Client: The target is Schistosoma dynein light chain: MENSKEKMEKMEHYAVEVTLEAMDQCTSHDSIADYIEKIFNTTYSGSWHCKVGKSFGSFDSYDSEYFFHYYIGNLAVFLYKSKQSTSLI
The starting minibinder is: PPRRRWVAGVKPPIPLSEEVERRLERYVLERMSREDLEDGEEDVFYDPDSDIRVRVRFILVEEN

Modelled complex:
Amino acid sequence: MENSKEKMEKMEHYAVEVTLEAMDQCTSHDSIADYIEKIFNTTYSGSWHCKVGKSFGSFDSYDSEYFFHYYIGNLAVFLYKSKQSTSLI
Amino acid sequence: PPRRRWVAGVKPPIPLSEEVERRLERYVLERMSREDLEDGEEDVFYDPDSDIRVRVRFILVEEN
């Protein structure tokens, strides 16, 4: 059983790997963000959102535990989970 | 050989303003451009205008 810190570190590492894959598959910041977001929505519970590049500013209604921010070279990535999941089945 | 690329993980204590985020980006890019950065190195970005400290961890990853 992993502790919360180890879980978050592994998830961030996976996010970086997915981002590198997205950069190989896509050429625009928006398409890279869409790629990452789709993978995280498929892989993890909740509603995930991703911003890539110049999308600075507020991130409304997000869960601070599931907020990842990193730079890969000059590419800024923000990947985060909505504060409350809508029960859509 | 595979290309290597820097990744900077950022853990801001609070949501950063657009201005502070831009200064952080400049700091990160400048650090990544230097030859003295080591894999796993951690540092703290300090923004004196806002008195905000942001932990940054630099990790060298390989591209395939």
């Amino acid at each position: 059983m992993e502790n919360s810190k180890e879980k978050m570190e592994k998830m961030e590492h996976y996010a970086v790997e997915v981002t590198l894959e997205a950069m190989d598959q896509c050429t625009s910041h928006d398409s890279i963000a869409d790629y990452i977001e789709k993978i995280f929505n498929t892989t993890y519970s909740g509603s995930w959102h991703c911003k890539v590049g110049k999308s600075f500013g507020s991130f409304d209604s997000y869960d601070s535990e599931y907020f990842f921010h990193y730079y890969i070279g000059n590419l800024a990535v923000f990947l985060y989970k909505s504060k409350q999941s809508t029960s859509l089945i | 050989p595979p290309r290597r690329r820097w990744v900077a993980g950022v853990k801001p204590p609070i949501p950063l303003s657009e201005e502070v985020e831009r200064r952080l980006e400049r700091y990160v890019l400048e650090r990544m451009s230097r030859e003295d950065l080591e894999d796993g190195e951690e540092d703290v970005f300090y923004d004196p205008d806002s008195d905000i400290r942001v932990r940054v961890r630099f990790i060298l990853v390989e591209e395939n």
Where do they meet?

Consultant: Binder W6, A8 and V10 form backbone hydrogen bonds with target G73, Y71 and H69, pairing strand with strand. Binder V7 sits against target V16 and I72, while the binder's helix covers target F56, Y71, N74 and F78. All structures and binding changes here are computed, not measured. Each mutant is built on and compared with the reference, the best design so far.

Client: Are V7I, E18D and L29I deleterious to binding?

Consultant: Yes, they are predicted to be deleterious. The three positions keep their target partners: V16 and I72, F56, and N74 respectively. The contacts don't explain the decline.

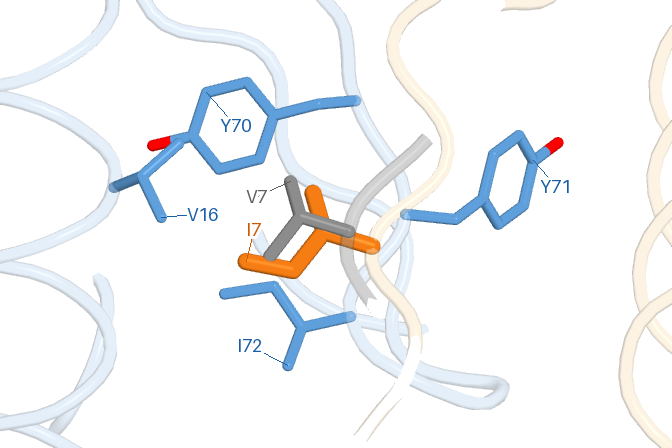
V7I by target V16, Y70, Y71 and I72, with the old side chain gray, the new orange and the target blue. The close-ups each come from a single predicted structure, whose polar contacts are dashed; the description keeps to bonds found in a majority of the models.

Client: Is binding lost with A8G, E21R and E25G?

Consultant: Yes, predicted binding falls steeply, with no reliable pose. Binder E21 hydrogen-bonds to target H69 and Y71 in the reference, and A8 and E25 also meet Y71. Two flexible glycines may loosen both strand and helix.

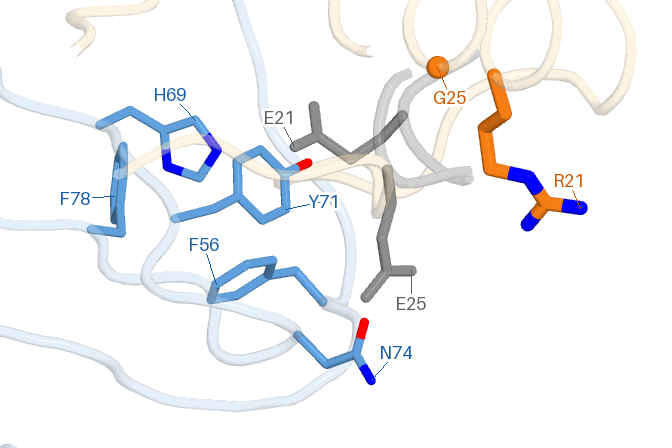
E21R and E25G by target F56, H69, Y71, N74 and F78.

Client: Do V7P and E25F tend to improve or spoil binding?

Consultant: They spoil it badly in the prediction, leaving the placement uncertain. Proline could distort the pairing strand, though phenylalanine replacing the glutamate against target Y71 may also matter.

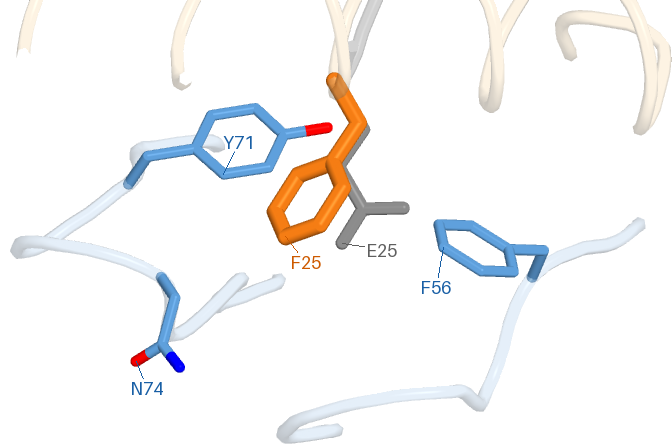
E25F, overlaid on the reference pose, by target F56, Y71 and N74.

Client: With V10I, K11H and E21F, should we expect improvement?

Consultant: Yes, improvement is expected, and this becomes the reference. Binder I10 keeps valine's contacts, and H11 hydrogen-bonds to target E12, which lysine only grazed. F21 trades glutamate's hydrogen bonds for packing against target K54, S55, A76 and F78, a partly nonpolar patch that plausibly suits a ring. The binder's loop also gains contacts, so no swap takes sole credit.

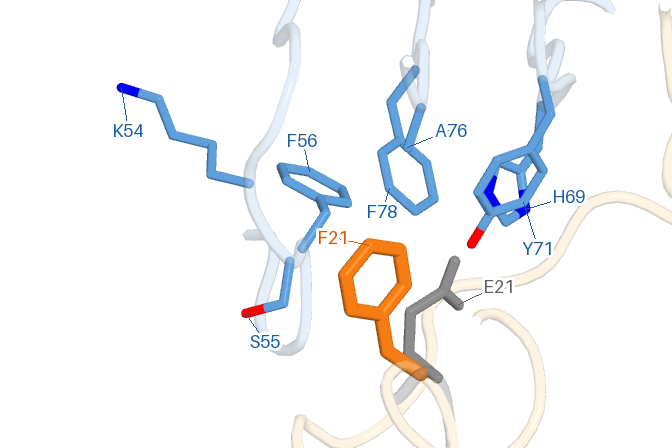
E21F by target K54, S55, F56, H69, Y71, A76 and F78.

Client: Do P13E and I14V hurt binding?

Consultant: No, predicted binding is essentially unchanged, so the reference stays. Binder position 13 leaves target F67 and F68, and 14 loses its faint contacts. The pose shifts, and binder E25 gains a hydrogen bond to target Y71, perhaps compensating.

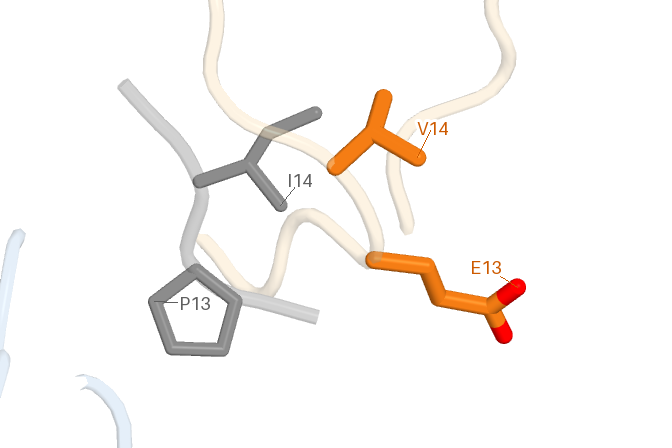
P13E and I14V, with the old binder overlaid on the new pose and no target residue near enough to draw.

Client: Are I10E, P13G, F21L and E25M deleterious?

Consultant: Yes, severely so in the prediction, which finds no dependable pose. Binder I10 lies against target H69 and Y71, where a charge is probably a poor substitute, and leucine may fill F21's patch less well.

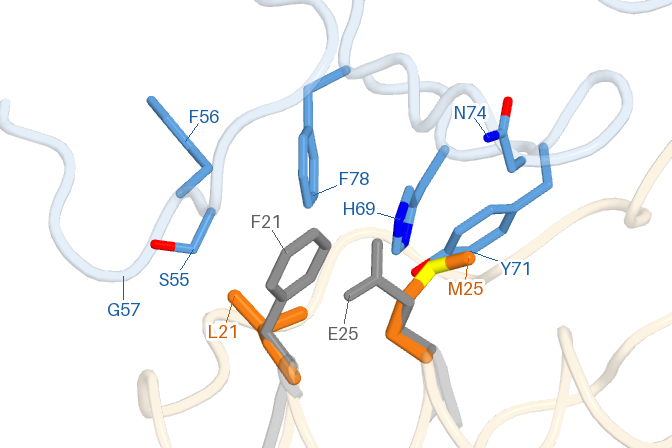
F21L and E25M, overlaid on the reference pose, by target F56, H69, Y71 and F78.

Client: Is binding lost with V7E and G9F?

Consultant: Yes, modelled binding drops sharply and no clear pose emerges. Burying glutamate against nonpolar target V16 and I72 would be costly. The ring replacing binder G9, near target E12, H69 and Y70, can't be judged separately.

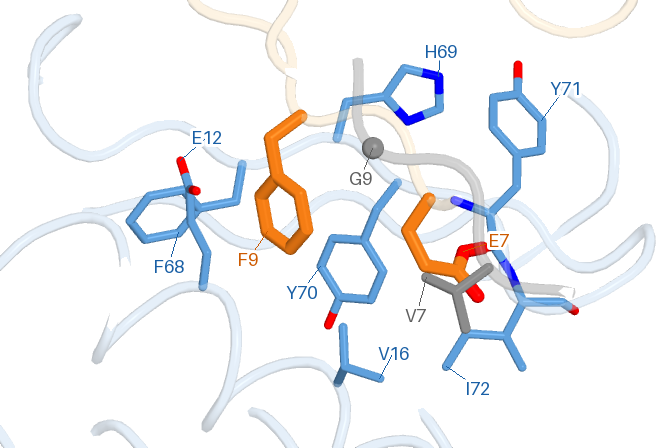
G9F and V7E by target E12, V16, H69, Y70 and I72.

Client: Do G9S, I10Q, F21Q and L29H improve or spoil binding?

Consultant: They are predicted to spoil it greatly, with no trustworthy pose. Binder I10 and F21 both turn polar, which probably weakens packing on the target's aromatic face, but the other two swaps may contribute.

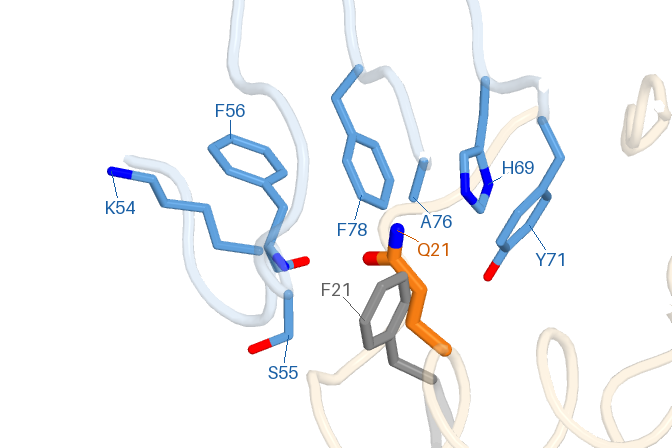
F21Q, overlaid on the reference pose, by target K54, S55, A76 and F78.

Client: Should we expect improvement from R5K, I10Q, P15L and L16E?

Consultant: No, expect a large decline and a shifted pose. Binder Q10 keeps the backbone bond to target H69 but loses the packing on H69 and Y71, suggesting that strand pairing alone is insufficient. Binder position 15 leaves target Y62 and F67, and 16 loses its light contacts, although K5 settles on target I72.

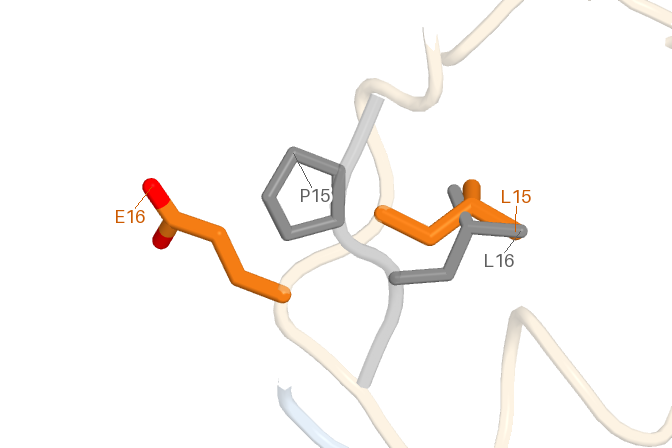
P15L and L16E, with the old binder overlaid on the new pose and no target residue near enough to draw.

Client: Do V7A and H11F hurt binding?

Consultant: Yes, predicted binding suffers heavily. The shorter binder A7 reaches target V16 but no longer I72, and F11 cannot make histidine's hydrogen bond to target E12. The pose also moves, bringing binder E42 near the like charge of target E9.

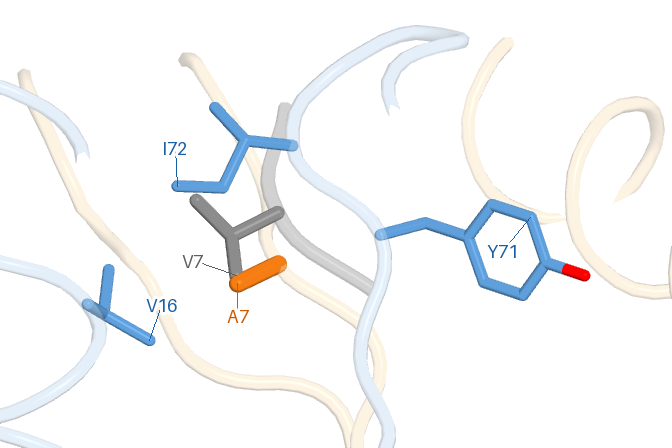
V7A by target V16, Y71 and I72.

Client: Are P13D, L16F and L24F deleterious?

Consultant: Yes, strongly, and the predicted pose is unreliable. Binder L16 and L24 only brush the target around H69, so the contacts explain little. Two added rings might crowd the interface or the binder's own fold.

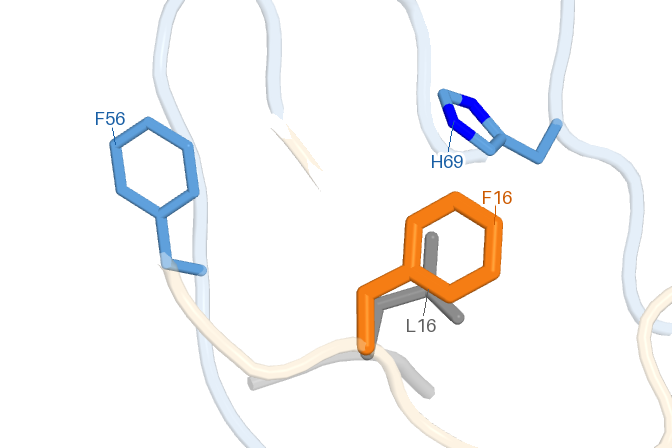
L16F by target F56 and H69.

Client: Is binding lost with A8P, P15A, L16Q and L24M?

Consultant: Yes, the predicted loss is large, with no settled pose. Proline lacks the amide hydrogen used in strand pairing, so it may disrupt binder position 8's bond to target Y71. P15A also removes a ring resting on target Y62 and F67.

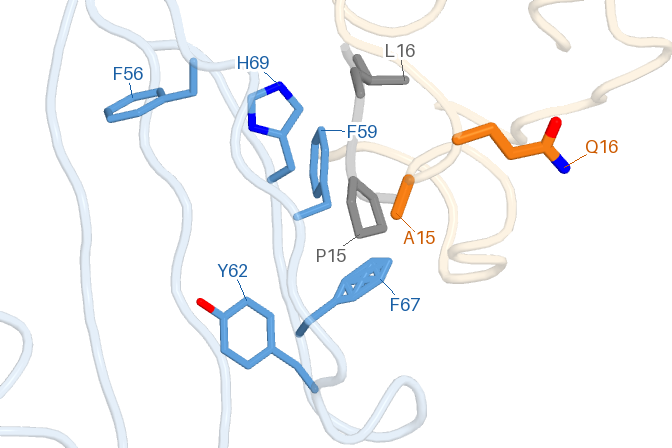
P15A and L16Q by target F56, F59, Y62, F67 and H69.

Client: Do A8L, G9D, P15G and L16V improve or spoil binding?

Consultant: They spoil predicted binding markedly, and no convincing pose remains. Binder D9 would put a negative charge near target E12, while glycine at 15 could slacken the binder's loop.

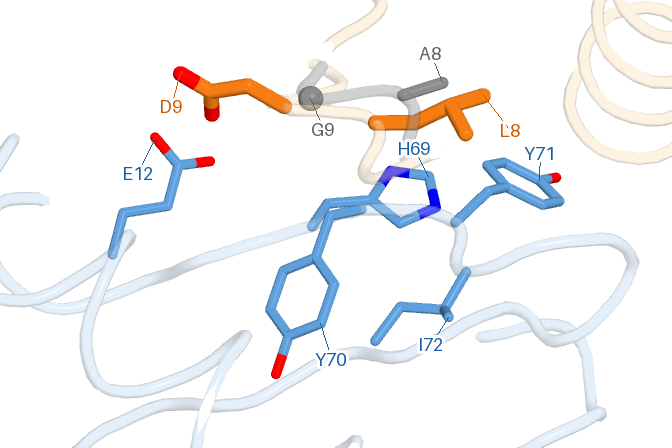
A8L and G9D, overlaid on the reference pose, by target E12, H69, Y70, Y71 and I72.

Client: With A8L, I14F and L29I, should we expect improvement?

Consultant: No, expect a steep decline, with the pose in doubt. Leucine may be too bulky where binder A8 pairs with target Y71, though no mutant changes that position alone.

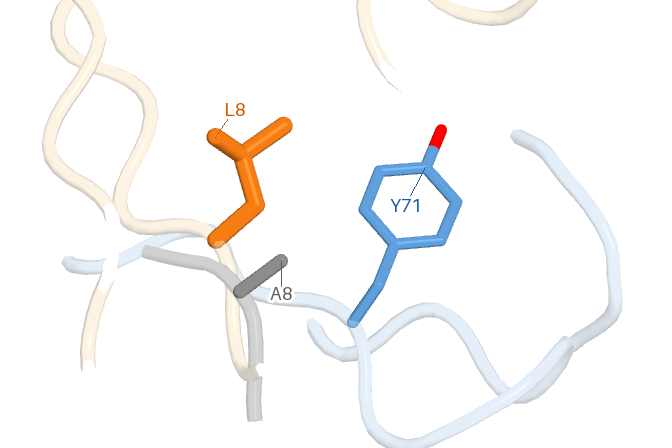
A8L by target Y71.

Client: Do G9L and L29Q hurt binding?

Consultant: No, they are predicted to help, and both enter the reference. Binder L9 rests on target E12, which glycine scarcely reached. Q29 keeps leucine's contact with target N74, and its amide adds a hydrogen bond to the backbone of target G73. Binder A8 and L24 also now pack against target Y71. Either swap could drive the gain.

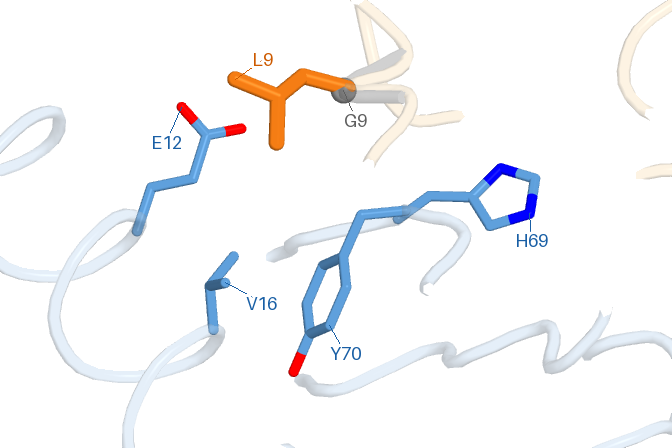
G9L by target E12, V16, H69 and Y70.

Client: Are I14E, R22E, E25R and E63V deleterious?

Consultant: No, they are predicted to be advantageous, giving a new reference. Binder V63 packs against target L20, which glutamate only skimmed, and binder V61 joins it, plausibly a better nonpolar match. R25 keeps the contact with target Y71, while E14 and E22 make no lasting target contact. The gain belongs to the set, and comes despite binder P13 leaving target F67, F68 and H69.

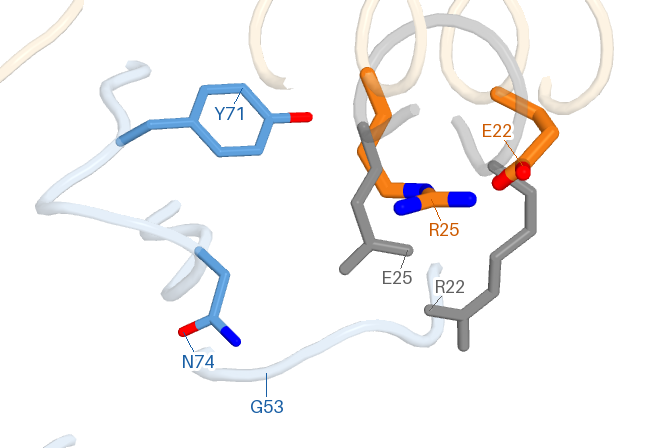
E25R and R22E by target G53, Y71 and N74.

Client: Is binding lost with H11N and R25W?

Consultant: Yes, predicted binding declines greatly. Binder N11 loses histidine's hydrogen bond and packing with target E12. W25 stays on target Y71 and also reaches K54, so the loss at 11 is the more visible suspect, though unproven.

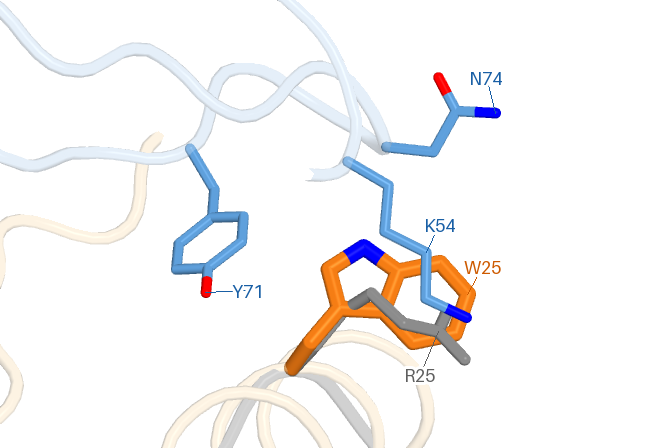
R25W by target K54, Y71 and N74.

Client: Do Y27W and S33A improve or spoil binding?

Consultant: They seem to do neither in the prediction, so the reference stays. Neither binder position holds a steady target contact before or after.

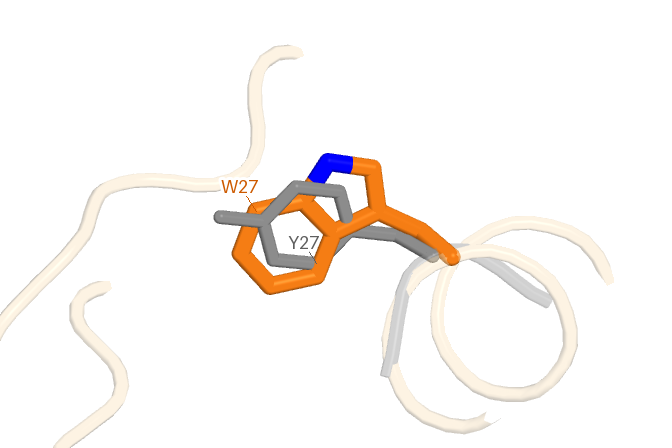
Y27W, with no target residue near enough to draw.

Client: Which design is best overall?

Consultant: The one carrying G9L, V10I, K11H, I14E, E21F, R22E, E25R, L29Q and E63V. It is predicted to bind far better than the start, with a confidently modelled interface.
Its sequence is: PPRRRWVALIHPPEPLSEEVFERLRRYVQERMSREDLEDGEEDVFYDPDSDIRVRVRFILVEVN

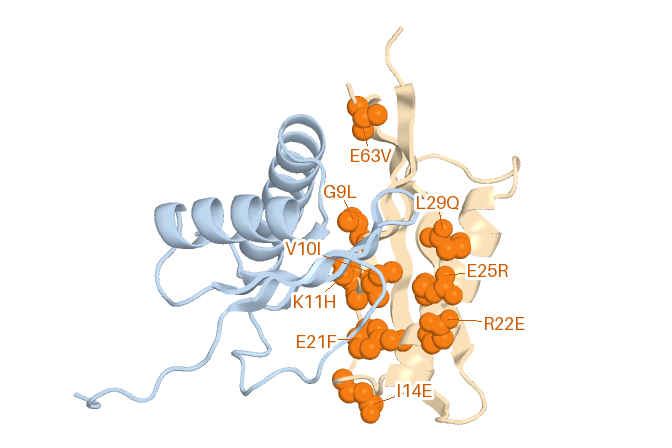
The final complex, with the target pale blue, the binder pale orange and the changed side chains as orange spheres.

Client: What does this target want from a binder?

Consultant: The predictions favor a strand pairing through binder positions 6, 8 and 10 with target G73, Y71 and H69. Along it they favor valine at 7 against target V16 and I72, alanine at 8, isoleucine at 10, and leucine at 9 with histidine at 11 against target E12.

On the helix, they favor phenylalanine at 21 against target F56, H69 and F78, arginine at 25 and valine at 28 on target Y71, and glutamine at 29 bonding to target G73. Valines at binder 61 and 63 cover target L20.

They disfavor proline in the pairing strand, a shorter or charged side chain at 7, polar ones at 10, and giving up histidine 11. Since the swaps come in groups, each preference is an inference.